Shaping an antibody against a Paenibacillus HEAT repeat protein

The target is a HEAT repeat-containing protein from Paenibacillus, or possibly one domain of it. The site is a patch of helices and loops that mixes hydrophobic and charged side chains. Every structure and binding outcome described here is a computational prediction rather than a measurement.

Target sequence: MNNYFKNLTSEINSFKNWEDKLTDKSKEWETEYLHWDRIYLAVNKVLRYVPLNEWEIVDDELLLYALARDNEVENVLQLLIEYPEALKRLAYRAFSYEDYEARWQVAFGLGEIENKCDEVQELLTKFLQDENEYVRRRATFAIEKG

Starting antibody Fv: VH: QVQLVQSGAEVKKPGSSVKVSCKASGGTFRLGVISWVRQAPGQGLEWMGSINLQEDTTNYAQKFQGRVTITADESTSTAYMELSSLRSEDTAVYYCARDEANAMAHWGQGTLVTVSS VL: DIQMTQSPSSVSASVGDRVTITCRASQGIEEYLNWYQQKPGKAPKLLIYAAMFRQSGVPSRFSGSGSGTDFTLTISSLQPEDFATYYCQQYGDLYTFGQGTKVEIK

Predicted structure:
């Protein structure tokens, strides 16, 4: 694992340890974690400095996890929009990712990139077939935004 | 929505103490960090200290060490800042703030404390 | 304590101008720097945290950059509501504010 991805893993493990101490989860519970700044900085560094051909499957899942947990603030999503090739790669992994919070954000992000090539349109069409109704709705919005 | 409501303005004599309250609503109080920042008339912002309620720790700026005490009452979701041995230079607006991502994201309305003889 | 020095102390600018404010730390603080806006008689408002991330509701004309000791807040096209005083604040070791930069109507 690349050293930048090792650091992101460490910051996500800190979030998971904090989550394990919660006795209940209120609405928007993720936003109460004090150190989201460290997660966002770690995500920015992996996107900026690690070439896509060096990413492993575990790295894809790490980013999809961070994306899913950042569902209220969407800073991870905004970073990914600036890296269209990373976003497209994650879209292929997202189809089998269990957490729909990652899947709808990937569909949204694909709608936000400026150069919607045939690949992006095909990916969005596949999100229209997602099992989750909210993901399908977000894919529809993303297609219409083009 | 996190909201912070502070106690009202105070006029104090030199040598006395003041205790300002900051009642929080929204969010989970016991997981928060509350910071105290003051601003003298026409001057900049000055951090005084913070209380981390999850870790039960308090940190103070060196300038205020020994004169400031920051506490909290979880049952009322209220943080307190007490400044002792007041001088005219302590005349300022005192703010509380709640941190989010290590930044003071939510601020109280401010409490004017005037120290005059 | 880590000292924060802002420059300039004030800037006169017109609506539509690009405004750049800098902040220098007395020692390295990585990316652990926040930016705030304050209007007279009001509490400060968080704009940027961790050097580069906009707080929710902050317009995209505000951007932050830098790491280590040198940091920049940029307003790409100044609007009438942006005339205010701006503060940086480090959190690498406790908290320290810069002295502020006042942005005034030219």
């Amino acid at each position: 694992m690349n050293n930048y991805f090792k650091n992101l893993t460490s910051e996500i493990n800190s979030f998971k340890n904090w989550e394990d101490k919660l006795t209940d989860k209120s609405k928007e519970w993720e936003t109460e974690y004090l150190h989201w700044d460290r997660i966002y900085l770690a995500v920015n560094k992996v996107l900026r400095y690690v070439p896509l051909n060096e990413w492993e499957i575990v790295d894809d899942e790490l980013l999809l996890y961070a994306l899913a947990r950042d569902n209220e603030v969407e800073n991870v999503l905004q970073l990914l929009i600036e890296y269209p090739e990373a976003l497209k790669r994650l879209a292929y992994r997202a189809f089998s990712y269990e957490d729909y919070e990652a899947r709808w954000q990937v569909a949204f992000g694909l709608g936000e990139i400026e150069n919607k090539c045939d690949e992006v349109q095909e990916l969005l069409t596949k999100f229209l077939q997602d099992e989750n109704e909210y993901v399908r709705r977000r894919a529809t919005f993303a297609i219409e935004k083009g | 929505q996190v909201q912070l409501v502070q106690s009202g303005a105070e006029v104090k004599k030199p040598g006395s103490s003041v205790k300002v309250s900051c009642k929080a609503s929204g969010g989970t109080f016991r997981l928060g960090v509350i910071s105290w920042v003051r601003q003298a008339p026409g001057q900049g912002l000055e951090w005084m200290g913070s209380i981390n309620l999850q870790e039960d720790t308090t940190n103070y700026a060196q300038k205020f060490q020994g004169r400031v005490t920051i506490t909290a009452d979880e049952s009322t979701s209220t943080a307190y800042m007490e400044l002792s041995s007041l001088r005219s230079e302590d005349t300022a607006v005192y703010y509380c703030a709640r941190d989010e991502a290590n930044a003071m994201a939510h601020w109280g309305q401010g409490t004017l404390v005037t120290v005059s003889s | 304590d880590i000292q924060m020095t802002q420059s300039p102390s004030s800037v006169s600018a017109s609506v539509g101008d690009r405004v750049t404010i800098t902040c220098r730390a007395s020692q390295g603080i990585e990316e652990y720097l926040n930016w705030y806006q304050q209007k007279p008689g009001k509490a400060p408002k968080l704009l940027i945290y961790a050097a580069m991330f906009r707080q929710s509701g902050v317009p995209s004309r505000f951007s932050g950059s830098g790491s280590g000791t040198d940091f920049t807040l940029t307003i790409s096209s100044l609007q009438p509501e942006d005339f205010a005083t701006y503060y940086c604040q480090q959190y690498g070791d406790l908290y320290t504010f810069g002295q502020g930069t006042k942005v005034e109507i030219k």

Antibody residues carry H: for the heavy chain or L: for the light chain, and target residues have no prefix. Numbering runs sequentially along each chain.

In the starting model, H:Thr28 hydrogen-bonds to Glu32 and H:Val33 rests against Leu34. H:Ala101 and H:Asn102 pair their backbones with that of Leu34, and H:Asn102 also bonds to His35 and Asp37. The light chain lies along the helical surface from Asp37 to Lys45 and reaches Asn75 and Leu79.

How is the thermodynamic favourability of binding affected by H:Arg30Val, H:Leu31Glu, L:Tyr32Gly and L:Ala50Met? It is predicted to go down sharply. Originally L:Tyr32 and L:Ala50 both sit against Leu41, while H:Arg30 grazes Thr23 and H:Leu31 grazes Trp18, Leu22 and Glu32. The variant cannot be placed reliably, so its contacts are unknown. Glycine may uncover Leu41 and methionine may crowd it, but no mutation can be blamed alone. The starting design stays.

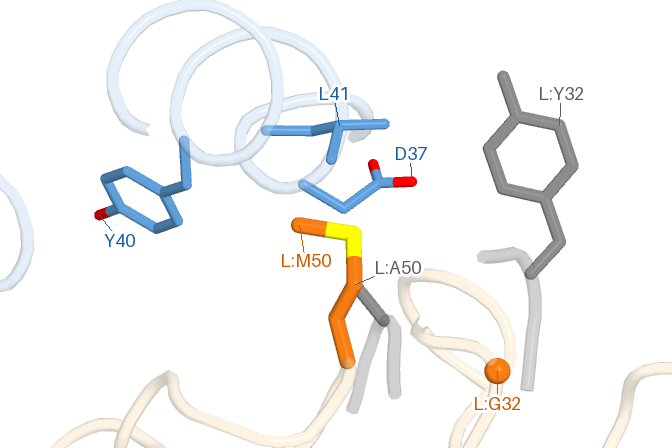
L:Ala50Met and L:Tyr32Gly near Asp37, Tyr40 and Leu41, with old side chains in gray, new ones in orange and target residues in blue. These views use one predicted model apiece and draw its polar contacts as dashes; the text goes by what most predictions agree on, which may be fewer bonds.

Up, down or flat: where do H:Thr28Ser, H:Asn52Asp, H:Glu55Leu and L:Arg54Leu send predicted binding? Down, by a long way. In CDR-H1, serine keeps the backbone hydrogen bond to Glu32 but loses the additional bond threonine makes. H:Asp52 brushes Leu34 as asparagine does, H:55 stays clear of the target, and L:Leu54 comes just within reach of Asn75. These small shifts hardly explain so large a drop. The mutations are discarded.

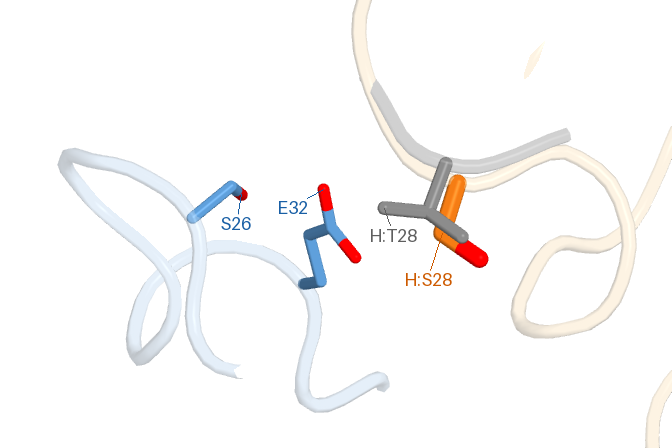
H:Thr28Ser beside the target's Ser26 and Glu32.

Hypothetically, would L:Glu31Asp with L:Phe53Glu make this antibody worse at binding or better? Far worse, the prediction says, and neither is kept. In the starting design, L:Glu31 leans on Leu41 and forms a salt bridge with Lys45, while L:Phe53 in CDR-L2 nestles among Tyr40, Leu41 and Leu79. No dependable arrangement emerges for the variant. A carboxylate probably suits that hydrophobic patch poorly, and the shorter aspartate may struggle to reach Lys45.

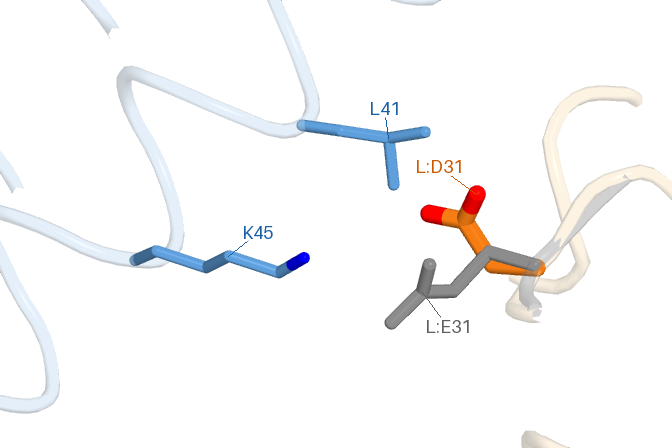
L:Glu31Asp near Leu41 and Lys45, with the variant laid onto the earlier design's pose.

Would H:Thr28Asp, H:Val33Ile, H:Ala101Ser and L:Tyr49Arg help or hurt the interaction? They are predicted to help. H:Asp28 keeps the backbone bond to Glu32, though it sits near the like-charged Asp24, and H:Ile33 still covers Leu34. H:Ser101 trades backbone pairing for hydrogen bonds to the backbones of Leu34, Trp36 and Asp37 and to the Asp37 side chain. Elsewhere, H:Leu31 settles against Leu22, H:Gln54 bonds to Trp18, and H:Arg98 forms a salt bridge with Glu32.

There are losses too: L:Arg49 gives up tyrosine's contacts with Asp37, Tyr40 and Asn75, and H:Asn102 loses its bonds to Leu34, His35 and Asp37. The broader heavy-chain contact seems to outweigh them. All four mutations pass into the best design so far.

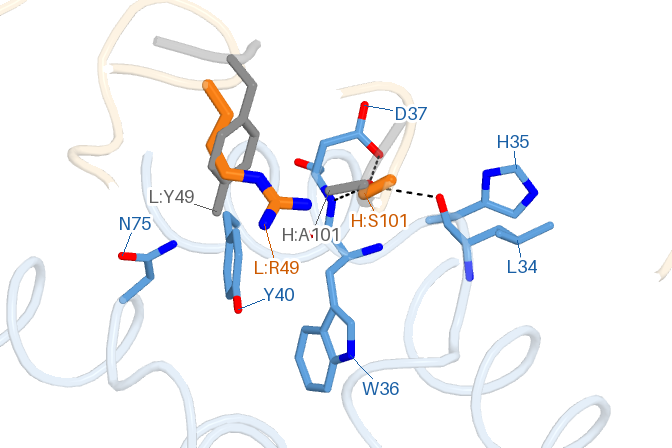
H:Ala101Ser and L:Tyr49Arg with Leu34 through Asp37, Tyr40 and Asn75.

Do H:Asp28Ser, H:Asn52Asp, H:Gln54Asp and L:Arg54Leu confer improved recognition of the target? No, predicted recognition worsens greatly, and the set is dropped. The replaced residues bond to Glu32 (H:Asp28) and Trp18 (H:Gln54), or lightly touch Leu34 (H:Asn52) and Asn75 (L:Arg54). The variant's placement is too uncertain to read, but two new acids in CDR-H2 may be unwelcome near a site that already has several.

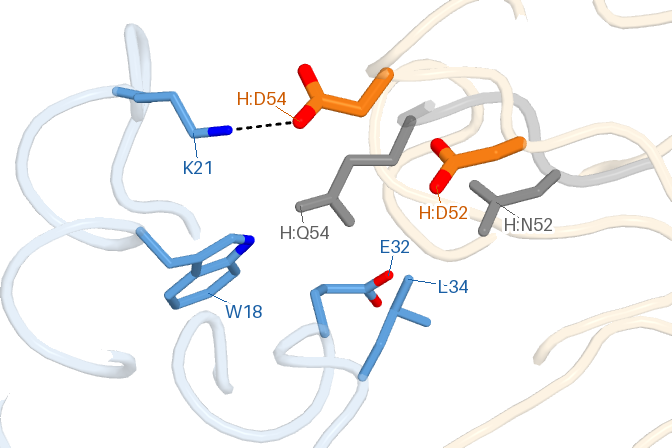
H:Gln54Asp and H:Asn52Asp with Trp18, Lys21, Glu32 and Leu34.

What happens to the favourability of binding with H:Asp28Asn, H:Ile33Glu, H:Arg98Asn and L:Ala50Val? In the prediction it falls steeply. No trustworthy pose results, so only the old contacts offer clues. Asparagine cannot reproduce the salt bridge from H:Arg98 to Glu32, and glutamate puts a charge where H:Ile33 meets Leu34. Either could hurt, as could disturbing H:28 beside Glu32 or adding bulk at L:50 against Leu41. Nothing carries forward from this round.

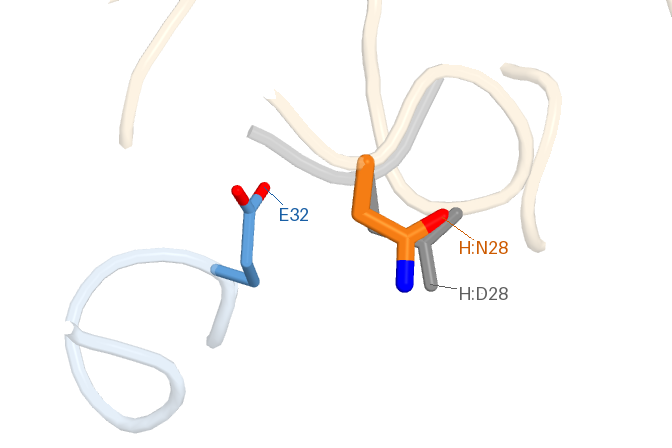
H:Asp28Asn beside Glu32, with the variant superimposed on the earlier design's pose.

Is binding up, down or flat with H:Asp28Ser, H:Ile33Asp, L:Tyr32Phe and L:Phe53Tyr? Far down, as computed, so these are set aside. Again the new contacts cannot be established. H:Asp28, which bonds to Glu32, is replaced, and an acid displaces the hydrophobic partner of Leu34. In the light chain, L:32 loses a hydroxyl from the ring against Leu41, while L:53 gains one that may fit badly among Tyr40, Leu41, Asn75 and Leu79.

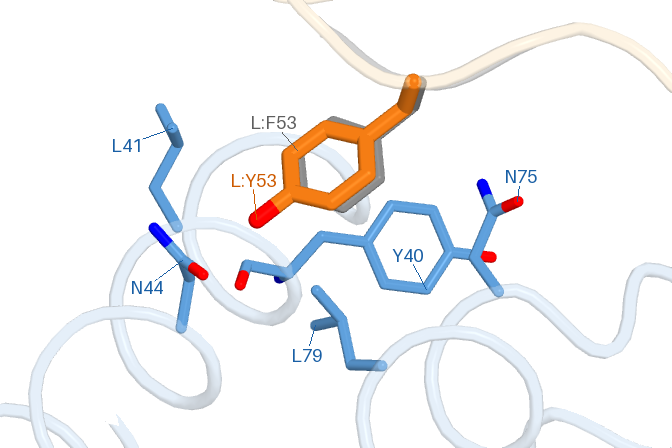
L:Phe53Tyr among Tyr40, Leu41, Asn44, Asn75 and Leu79, overlaid on the earlier design's pose.

Would the reversions H:Ile33Val and H:Ser101Ala make the antibody better or worse at binding? Neither: predicted binding is about the same. Valine covers Leu34 as isoleucine does. Alanine loses serine's hydrogen bonds but still rests on Asp37, and H:Gln54 gains a bond to the Glu32 backbone. Serine's bonds may therefore be worth little overall, or their loss may be offset. The best design so far keeps H:Ile33 and H:Ser101.

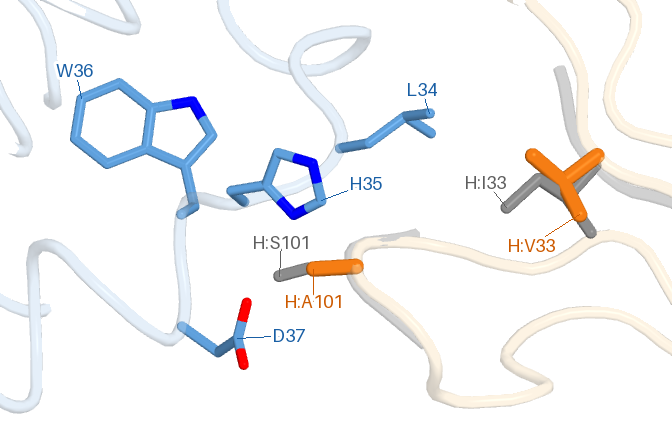
H:Ser101Ala and H:Ile33Val beside Leu34, His35, Trp36 and Asp37.

Would H:Asn52Asp and H:Gln54Asp, with no other mutation, help or hurt? They hurt the modelled interaction badly and are rejected. H:52 loses its faint touch on Leu34, and H:54 exchanges its bond to Trp18 for a salt bridge with Lys21. Meanwhile Glu32 loses both the packing of H:Leu31 and the salt bridge from H:Arg98. A new ion pair can apparently be a poor bargain when the surrounding interface loosens.

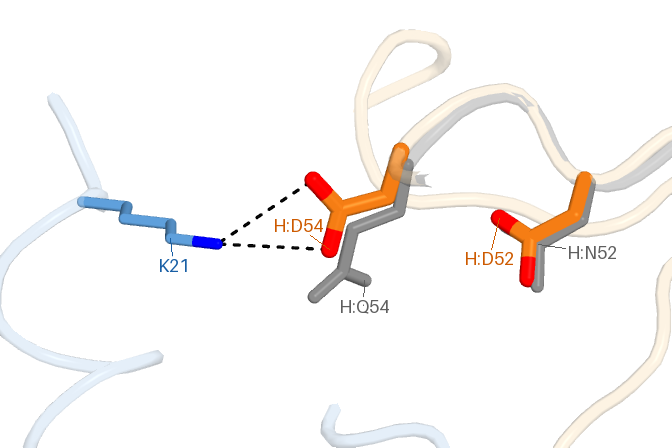
H:Gln54Asp and H:Asn52Asp near Lys21, with the old binder laid onto the new pose.

Does recognition improve with H:Gly32Leu, H:Ile33Val, H:Gln54Asp and L:Arg49Tyr? No, it is predicted to worsen. L:Tyr49 regains Asp37, Tyr40 and Asn75, H:Asn102 recovers its hydrogen bonds, and H:Val33 stays on Leu34. However, H:Asp54 again leaves Trp18 for Lys21, and H:Leu32, like glycine, finds no lasting contact. CDR-H1 also slips, as H:Asp28 loses its bond to Glu32 and H:Leu31 leaves Leu22 and Glu32. These losses seem to dominate, and the best design so far is unchanged.

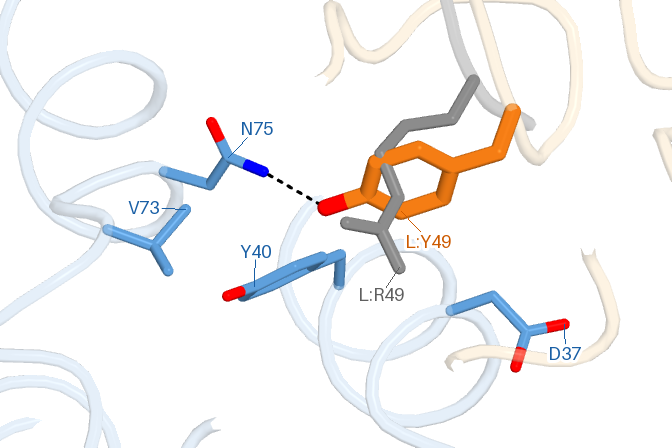
L:Arg49Tyr with Asp37, Tyr40, Val73 and Asn75.

How does the favourability of binding respond to just H:Ile33Val and L:Arg49Tyr? It is predicted to go up. Valine maintains the Leu34 contact. At framework position L:49, where arginine has no stable partner, tyrosine lies against Asp37 and Tyr40 and hydrogen-bonds to Asn75. H:Asn102 again bonds to Leu34, His35 and Asp37, although H:Ser101 lets go of the Trp36 backbone.

The contacts point toward tyrosine, but it is not tested alone. The comparison does show that H:Gly32Leu and H:Gln54Asp, taken together, spoil the previous round. Both reversions join the best design so far.

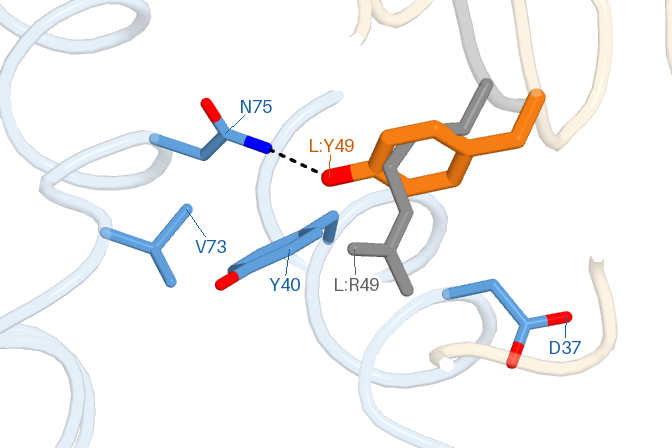
L:Arg49Tyr in this variant, beside Asp37, Tyr40, Val73 and Asn75.

Up, down or flat: how do H:Gln54Ile and L:Tyr49Asn affect binding? Down, according to the prediction. Isoleucine cannot make glutamine's hydrogen bond and only skims Trp18. Asparagine just reaches Asp37, losing tyrosine's hold on Tyr40 and Asn75. New bonds from H:Ser101 and H:Asn102 to the target backbone, and contact between L:Phe53 and Asn75, apparently fail to compensate. Neither mutation is retained.

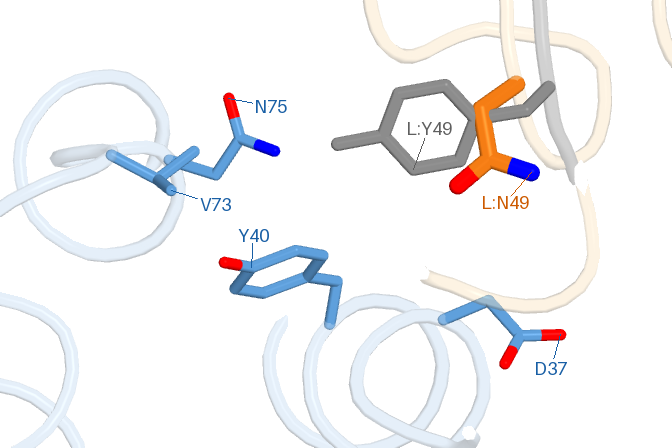
L:Tyr49Asn near Asp37, Tyr40, Val73 and Asn75.

Hypothetically, would H:Arg30His and L:Tyr91Thr leave binding worse or better? Much worse, in the model. H:Arg30 has a salt bridge with Asp24 in the best design so far, whereas histidine merely brushes Thr23. In CDR-L3, L:Tyr91 presses against Asp37 and hydrogen-bonds to it, whereas threonine falls short. Glu32 also loses H:Leu31 and H:Arg98 and ends up near the negative charge of H:Asp28, while H:Asn102 loses His35. The two longer side chains may help hold their neighbours in place, and both stay.

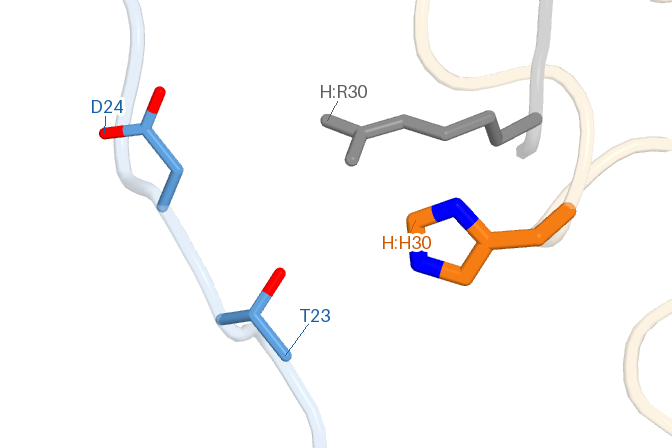
H:Arg30His beside Thr23 and Asp24.

Would H:Asp28Leu with L:Phe53Tyr help or hurt? The pair is predicted to hurt severely and is not adopted. Leucine removes the like charge near Asp24, but replaces a residue whose backbone bonds to Glu32. Tyrosine again adds a polar group to the ring lying among Tyr40, Leu41 and Leu79. With no reliable model of this complex, the cause remains open.

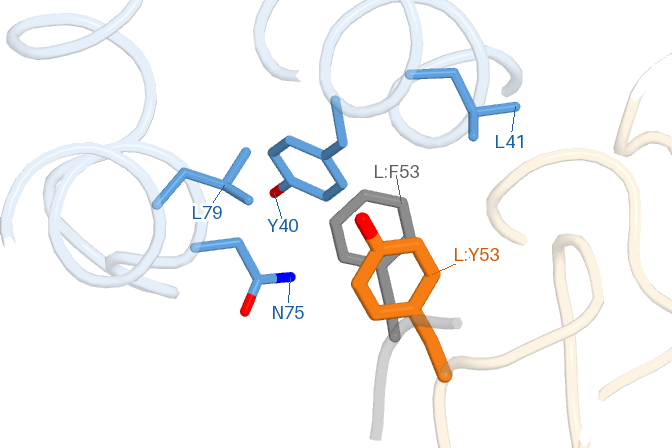
L:Phe53Tyr with Tyr40, Leu41, Asn75 and Leu79.

Do H:Asp99Leu and H:Ser101Ala confer improved recognition of the target? Yes, predicted recognition improves. In CDR-H3, H:Asp99 scarcely meets Leu34, whereas leucine fits against it. H:Ala101 keeps the backbone pairing with Leu34 and adds contact with Asp37. Exchanging an acid for a hydrophobic side chain beside Leu34 is a plausible explanation, though the two mutations are not separated. Both are kept.

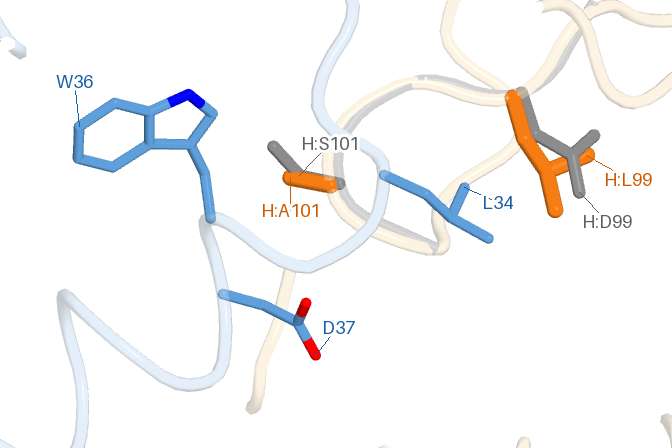
H:Ser101Ala and H:Asp99Leu with Leu34, Trp36 and Asp37.

This is the best design overall, and it is predicted to bind far better than the start. After the reversions, it differs from the start only by H:Thr28Asp and H:Asp99Leu.

Final sequence: VH: QVQLVQSGAEVKKPGSSVKVSCKASGGDFRLGVISWVRQAPGQGLEWMGSINLQEDTTNYAQKFQGRVTITADESTSTAYMELSSLRSEDTAVYYCARLEANAMAHWGQGTLVTVSS VL: DIQMTQSPSSVSASVGDRVTITCRASQGIEEYLNWYQQKPGKAPKLLIYAAMFRQSGVPSRFSGSGSGTDFTLTISSLQPEDFATYYCQQYGDLYTFGQGTKVEIK

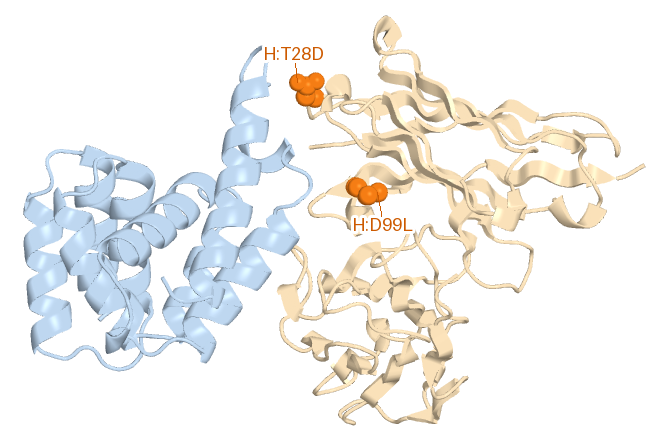
The whole final complex, with the target in pale blue, the binder in pale orange and side chains that differ from the start as orange spheres.

The predictions favour a binder that surrounds Leu34 with hydrophobic side chains, using valine or isoleucine at H:33 and leucine at H:99. A small residue at H:101 and asparagine at H:102 pair with the backbone there, and H:Asn102 and L:Tyr91 hydrogen-bond to Asp37. On the helical face, the favoured arrangement has the rings of L:Tyr32, L:Tyr49 and L:Phe53 and the small L:Ala50 covering Tyr40, Leu41 and Leu79. Around these patches, H:Arg30 meets Asp24, H:Arg98 meets Glu32, L:Glu31 meets Lys45 and neutral H:Gln54 meets Trp18. Aspartate at H:28 is accepted despite nearby Asp24.

The predictions disfavour designs with acids at H:33, H:52 or H:54, more polar replacements for L:Phe53, or small residues in place of the contacting light-chain tyrosines. Each of these mutations appears alongside others, so the warnings describe patterns across variants and do not establish the effect of any one residue.